# Substitutions in a minibinder against a DUF1828 protein

The target is a DUF1828 domain-containing protein from Ligilactobacillus: MIYEREGDEIITGASDVLWDNITFVVIDDKMLSDDGYTYVNAGLNGVEERWNEETISEIVLKYGCKLHDRKIAHKIFGDNIEGATMAMIQAVTAVETYLYFMNATEGDK

The starting minibinder is: MARERFFRLGRRLIRRYRNIARRFGGEMSPQELLEVFTSEYNRNKNPEAREVLREAIEILKAL

Here is the predicted structure of the unmutated complex.
Amino acid sequence: MIYEREGDEIITGASDVLWDNITFVVIDDKMLSDDGYTYVNAGLNGVEERWNEETISEIVLKYGCKLHDRKIAHKIFGDNIEGATMAMIQAVTAVETYLYFMNATEGDK
Amino acid sequence: MARERFFRLGRRLIRRYRNIARRFGGEMSPQELLEVFTSEYNRNKNPEAREVLREAIEILKAL
């Protein structure tokens, strides 16, 4: 099992670039969300000015995820939490790569 | 609800710092966490980060 569920939380075995276990919340048994933690973490670490809604939305869409109100989310199809979890891990990792490790060009906005 | 979300994120932030310390063979006491989060709260200007830090601080004070 690549994740554990504790109540409304999915705690994955994957670590983000900040050494935190990537964790999601389950909403109505239909959706996984990062609860906005990716954005809050950007604020805590001083990179929130790199948060471009259009760019972040395009990144997460490549993994079947959606960005809404600074929250990254993916639908759970049937009972396939594992599939949604894998998609969310990839999306969060890609967003963090963009925020922390890529030089954003001013013209890309 | 936004307040419940900030409470969840505050708990997650506490767990993160404790887990990091444990990976290096250490432990962070509630008082050490309070000092860190208070310092970060005083420095940080992001409204959502401040709300999460404030909730983490309140959780620790309730111990």
């Amino acid at each position: 099992m690549i994740y554990e569920r504790e109540g409304d939380e999915i705690i994955t075995g994957a670590s983000d670039v900040l050494w935190d276990n990537i964790t999601f919340v389950v909403i109505d048994d239909k959706m996984l969300s990062d609860d906005g933690y990716t954005y809050v973490n950007a604020g805590l670490n001083g990179v929130e000015e790199r948060w471009n809604e259009e760019t972040i939305s395009e990144i997460v869409l490549k993994y079947g995820c959606k960005l809404h109100d600074r929250k990254i989310a993916h639908k759970i199809f049937g009972d396939n939490i594992e599939g949604a979890t894998m998609a969310m891990i990839q999306a969060v990792t890609a967003v963090e790569t963009y925020l922390y490790f890529m030089n954003a060009t001013e013209g890309d906005k | 609800m936004a307040r419940e979300r900030f409470f969840r994120l505050g708990r997650r932030l506490i767990r993160r710092y404790r887990n990091i310390a444990r990976r290096f063979g250490g432990e962070m006491s509630p008082q050490e966490l309070l000092e860190v989060f208070t310092s970060e709260y005083n420095r940080n200007k992001n409204p959502e980060a401040r709300e999460v830090l404030r909730e983490a601080i309140e959780i620790l004070k309730a111990l």

Every structure here, and every gain, loss or lack of change, is computed rather than measured.

(1) Q: In binder helix 3, V52 rests on target V40 and L53 on target L44. Is V to M at position 52, with L to K at position 53, harmful or helpful? A: Very harmful, by prediction. No reliable bound arrangement emerges, perhaps because longer or charged side chains suit this nonpolar patch poorly. The starting design remains the current lead.

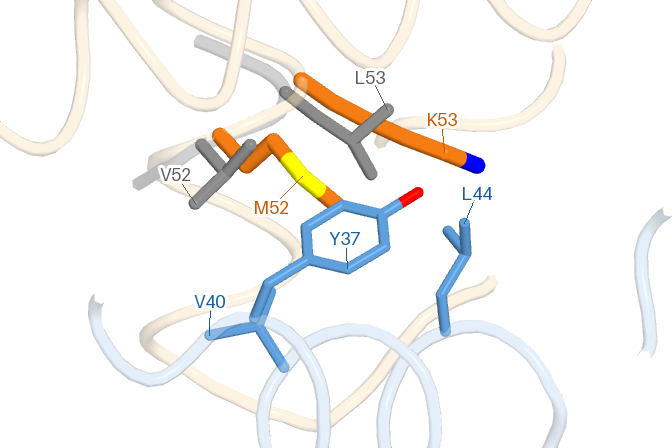
Substitutions V to M at 52 and L to K at 53 near target Y37, V40 and L44, with old side chains gray, new ones orange and target residues blue. Here and below, any dashes link polar atoms that lie close in one sampled model; the text counts only contacts that most of the models share.

(2) Q: Binder S39 has no stable target contact, while loop residue N44 hydrogen-bonds to the target's G43 backbone. What would you expect from S to R at position 39 with N to T at position 44? A: Expect stronger binding, probably; this becomes the current lead. T44 only grazes target G43 and L44, R39 stays free, and binder N46 now packs against target Y39. The loop may sit better, though neither substitution can be credited alone.

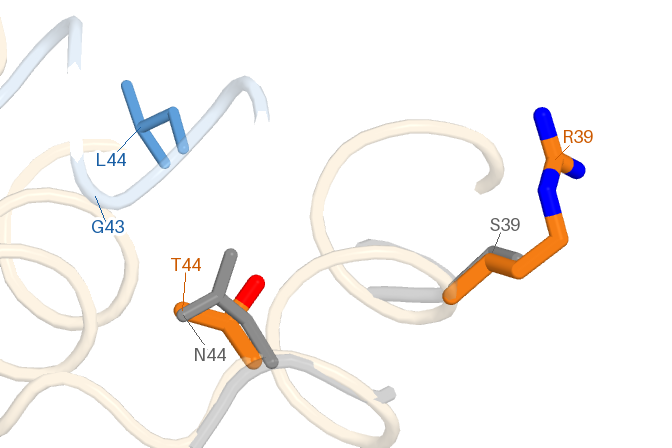
Substitutions N to T at 44 and S to R at 39, with target G43 and L44.

(3) Q: L34, in binder helix 2, makes no lasting target contact. Could L to R at position 34 tighten the hold? A: No, the predicted hold stays similar, and the current lead stands. Arginine finds no partner either.

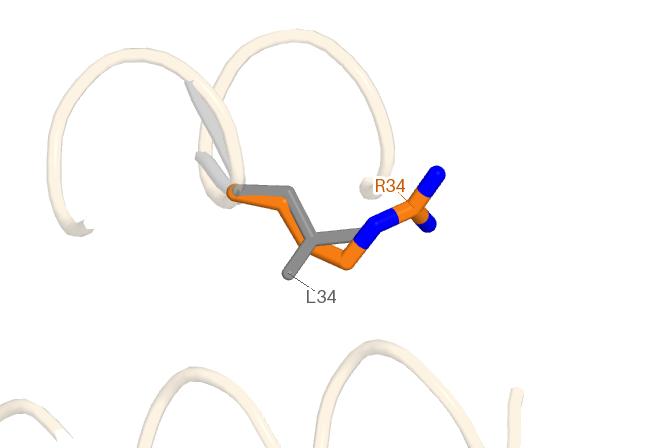
Substitution L to R at 34, with no target residue nearby.

(4) Q: In binder helix 1, R5 hydrogen-bonds to the target's D35 backbone and lies against target K71, while R8 forms a salt bridge with D35. Assume R to L at position 5 and R to A at position 8. Is binding predicted to drop? A: Yes, sharply, so neither is kept. The binder cannot be placed reliably, plausibly because neither new side chain can bond to D35.

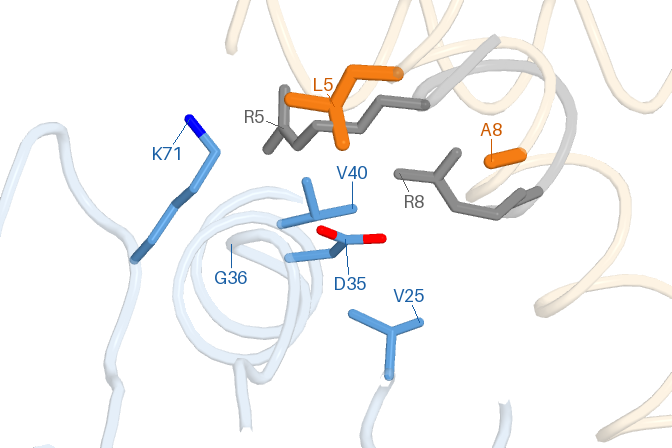
Substitutions R to L at 5 and R to A at 8, near target D35 and K71.

(5) Q: Binder R5 and R23 hydrogen-bond to the target backbone at D35 and W19, respectively. Does R to K at position 5, with R to V at position 23, compromise recognition? A: Yes, predicted recognition suffers badly, and both are discarded. No dependable complex emerges; changing attachments at both ends of helix 1 may unseat it.

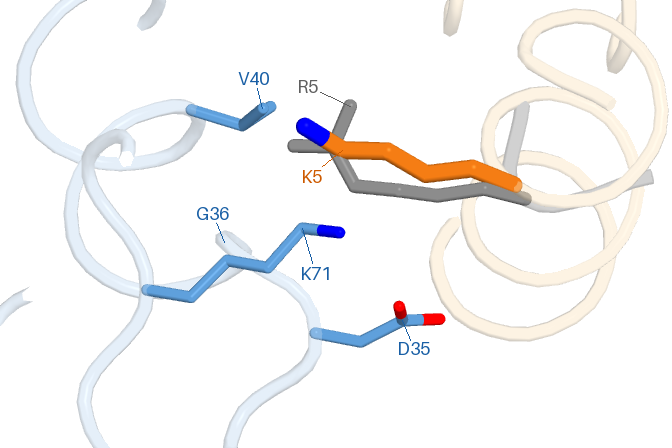
Substitution R to K at 5, near target D35 and K71.

(6) Q: Binder R15 forms a salt bridge with target E9, while binder N19 has no regular partner. After R to L at position 15 and N to L at position 19, is binding more or less avid? A: Far less, by prediction, so the current lead stays. The binding geometry becomes uncertain. Leucine cannot pair with E9, a plausible cause, though position 19 may contribute.

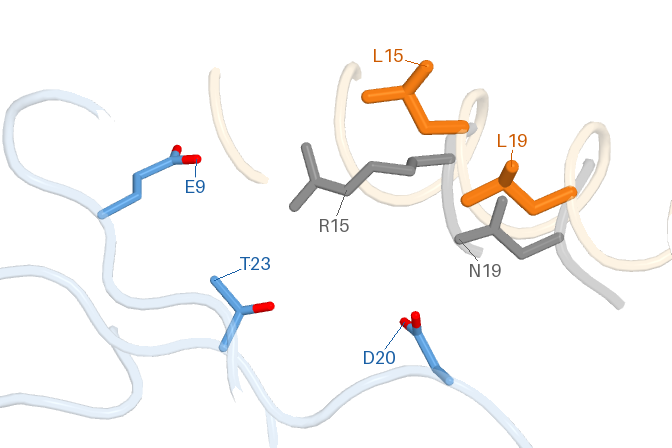
Substitutions R to L at 15 and N to L at 19, near target E9, D20 and T23.

(7) Q: Binder R8 pairs with the charge of target D35. Is R to N at position 8 harmful or helpful? A: Harmful, in the model, and it is not kept. N8 makes no lasting contact, and binder L9 loses its packing against D35. Short, neutral asparagine apparently cannot replace the salt bridge.

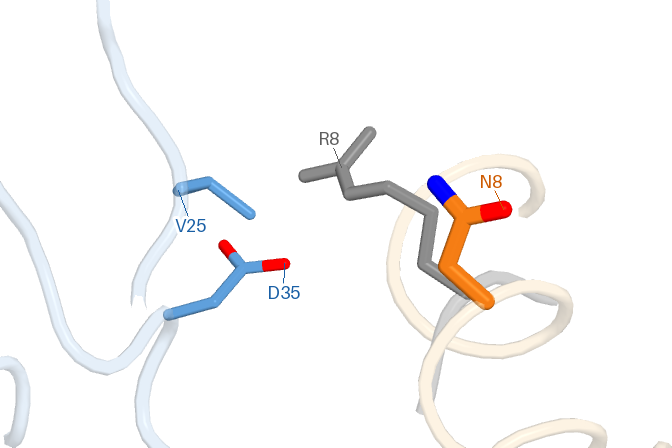
Substitution R to N at 8, near target V25 and D35.

(8) Q: Binder R5 touches target D35 and K71, and binder L9 lies against target D35 and Y37. What would you expect from R to Q at position 5 with L to H at position 9? A: Expect much weaker binding; the current lead stands. H9 keeps the packing and adds hydrogen bonds to D35, but Q5 disengages and binder N46 stops packing against target Y39. The new bonds may not repay the cost of burying a polar ring.

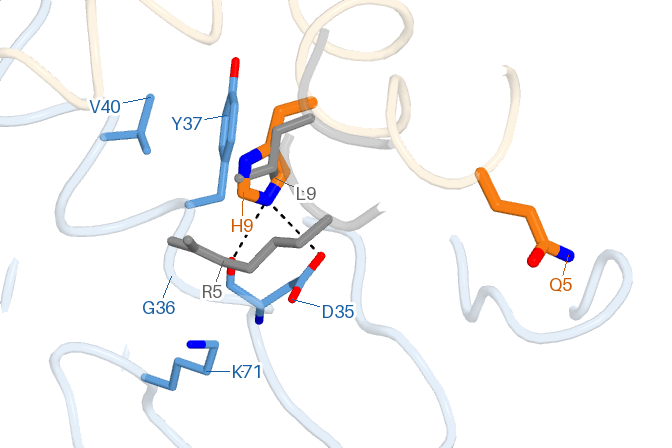
Substitutions L to H at 9 and R to Q at 5, near target D35, Y37 and K71.

(9) Q: Binder R12 forms a salt bridge with target D20, bonds to the target's T23 backbone and leans on target Y37; binder R5 bonds to target D35. Could R to T at position 5, with R to L at position 12, tighten the hold? A: No, the predicted hold loosens, and the variant is dropped. T5 and L12 retain packing but lose the polar bonds. New contacts from binder M1 to target V40 and binder R11 to target E9 apparently cannot compensate.

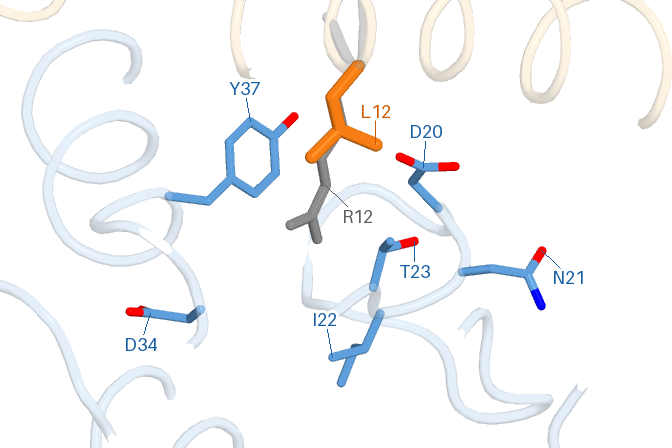
Substitution R to L at 12, near target D20, T23 and Y37.

(10) Q: Binder R12 engages target D20, T23 and Y37, and its neighbor L13 touches target L44. Does R to K at position 12, with L to F at position 13, compromise recognition? A: Yes, modelled recognition declines, so neither is kept. K12 bonds to T23 but misses D20. F13 spreads over target Y37, V40 and L44, while binder L53 loses L44. The missing salt bridge or crowding by the ring could be responsible.

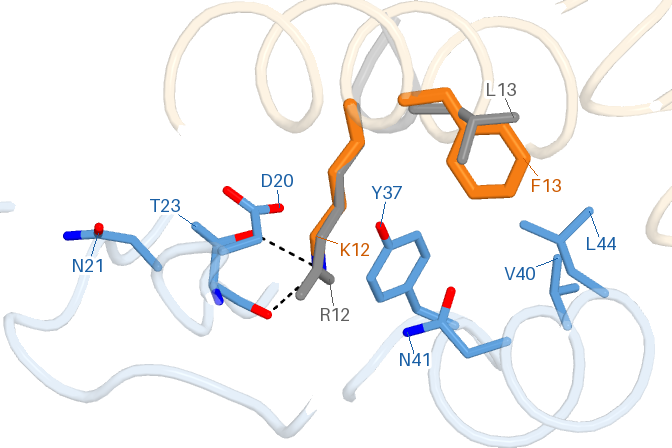
Substitutions R to K at 12 and L to F at 13, near target D20, T23, Y37 and L44.

(11) Q: Binder R5 bonds to target D35, and binder R16 lies across target L18 and D20. Assume R to A at position 5 and R to Y at position 16. Is binding predicted to drop? A: Yes, steeply, and the current lead stays. No trustworthy placement is found. Alanine cannot supply the side-chain hydrogen bond, and neutral, bulky tyrosine may fit poorly beside D20.

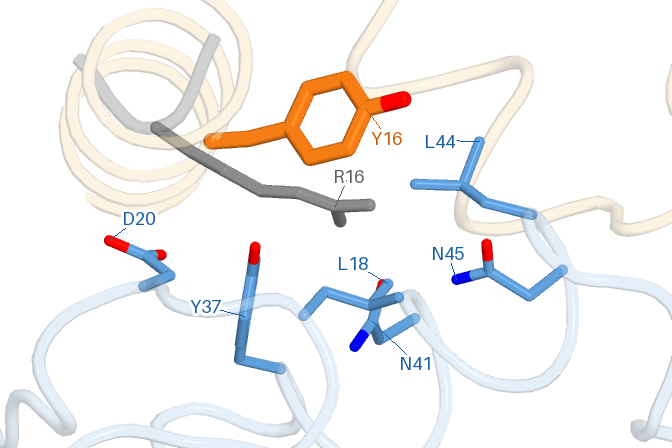
Substitution R to Y at 16, laid onto the earlier design's pose, near target L18, D20 and Y37.

(12) Q: Binder R16 rests against target L18 and D20. After R to N at position 16 alone, is binding more or less avid? A: Less avid, the prediction suggests, so arginine stays. N16 hydrogen-bonds to target D20 and Y37 but no longer reaches L18. A long, positive side chain probably suits the surroundings of acidic D20 better.

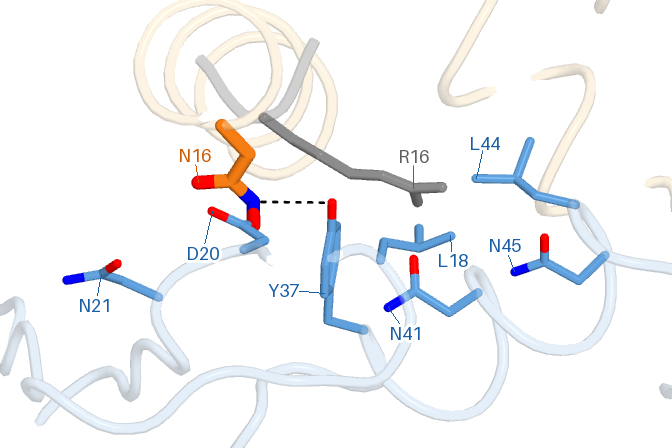
Substitution R to N at 16, near target L18, D20 and Y37.

(13) Q: Binder R5 bonds to the target's D35 backbone and sits beside target K71. Is R to Q at position 5 alone harmful or helpful? A: Helpful, by prediction, and this becomes the current lead. Q5 keeps the backbone bond, and binder M1 gains target V40, though binder N46 loses packing against target Y39. Neutral glutamine probably relieves repulsion from positive K71. This points to H9 as the liability in variant 8.

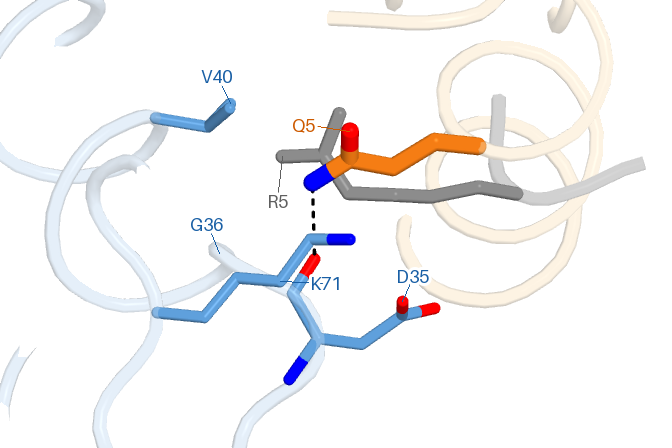
Substitution R to Q at 5, near target D35 and K71.

(14) Q: F6, in binder helix 1, has no persistent target contact. What would you expect from F to R at position 6? A: Expect stronger binding, probably; the substitution joins the current lead. R6 also lacks a partner, and binder M1 leaves target V40, so the contacts do not explain the gain.

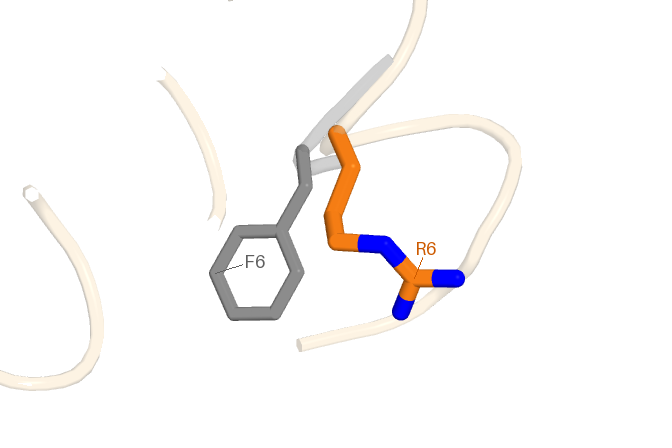
Substitution F to R at 6, with no target residue nearby.

(15) Q: K61, in binder helix 3, lies away from the target. Could K to R at position 61 tighten the hold? A: No, the computed hold is similar, and lysine stays. Arginine preserves the charge and is equally uninvolved.

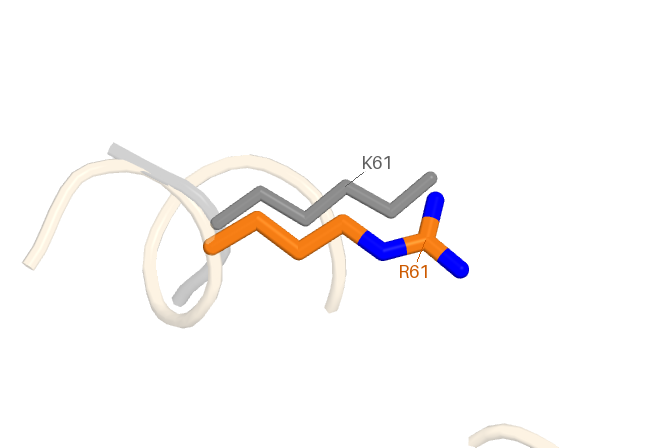
Substitution K to R at 61, with no target residue nearby.

(16) Q: Binder I20 brushes target L18 and W19; binder E48 rests on target Y39 and forms a salt bridge with target R70. Assume I to L at position 20 and E to A at position 48. Is binding predicted to drop? A: No, it is predicted to rise, and both enter the current lead. L20 grazes W19, A48 still meets Y39, and binder R16 leaves L18. The lost salt bridge seems dispensable, but the contacts do not reveal which substitution helps.

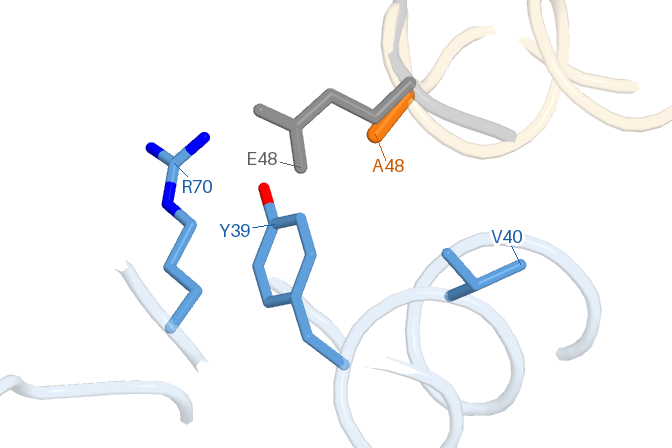
Substitution E to A at 48, near target Y39, V40 and R70.

(17) Q: Binder R15 pairs with target E9, and binder A49 sits against target G43 and L44. Does R to K at position 15, with A to L at position 49, compromise recognition? A: Yes, severely in the model, so both are discarded. K15 loses E9. L49 keeps alanine's partners and binder N46 gains a hydrogen bond to target E48, but N46 loses G43 and binder L53 loses L44. Lysine may fall short, and leucine may wedge its neighbors away.

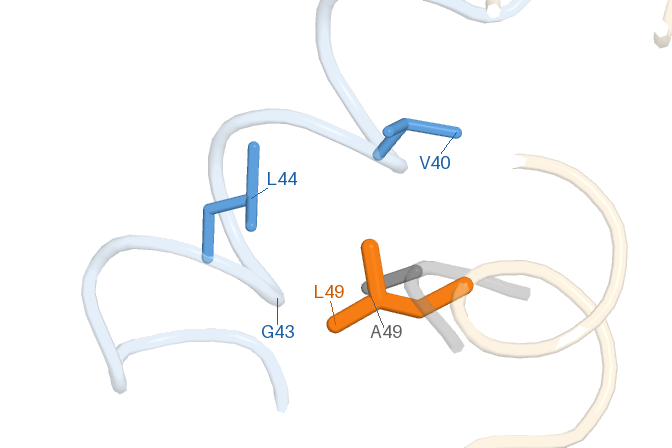
Substitution A to L at 49, near target V40, G43 and L44.

(18) Q: E32, in binder helix 2, has no stable target partner. After E to D at position 32, is binding more or less avid? A: Apparently neither; predicted binding looks unchanged, and the current lead stands. The shorter acid also stays clear of the target.

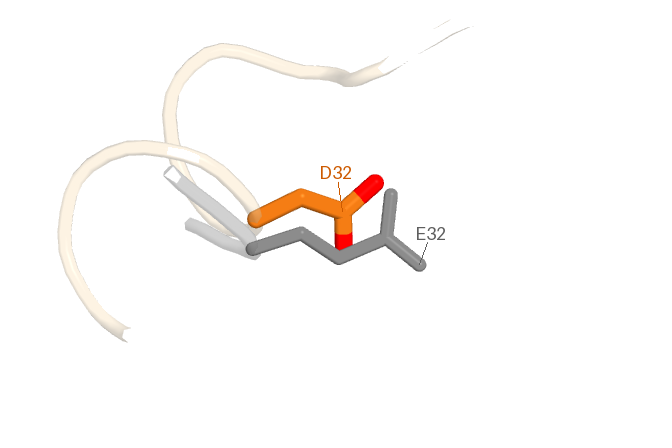
Substitution E to D at 32, with no target residue nearby.

The best design is variant 16, predicted to bind far better than the start. It carries the new residues Q5, R6, L20, R39, T44 and A48: MAREQRFRLGRRLIRRYRNLARRFGGEMSPQELLEVFTREYNRTKNPAAREVLREAIEILKAL

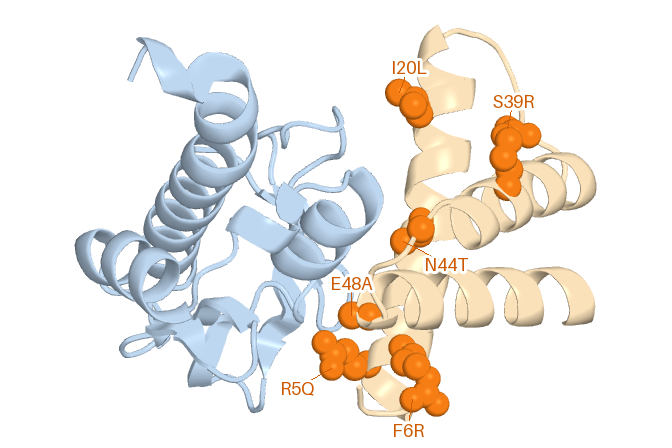
The final complex, with the target pale blue, the binder pale orange and side chains that differ from the start as orange spheres.

What does this target want from a binder? The predictions favor arginines along helix 1 facing the target's acids: R8 at D35, R12 and R16 at D20, and R15 at E9. Binder R23 bonds to the target's W19 backbone. At position 5, beside target K71, they favor neutral glutamine, which can still donate a hydrogen bond.

They also favor keeping modest nonpolar side chains: binder L9 against target Y37, and binder A48, A49, V52 and L53 against the target helix bearing Y39, V40, G43 and L44, where binder N46 adds a hydrogen bond. The clearest thing to avoid is replacing R8 or R16 with a short, neutral residue. Lysine at 12 or 15, histidine at 9, and added bulk or charge around target L44 also look unfavorable, although that evidence comes only from paired substitutions.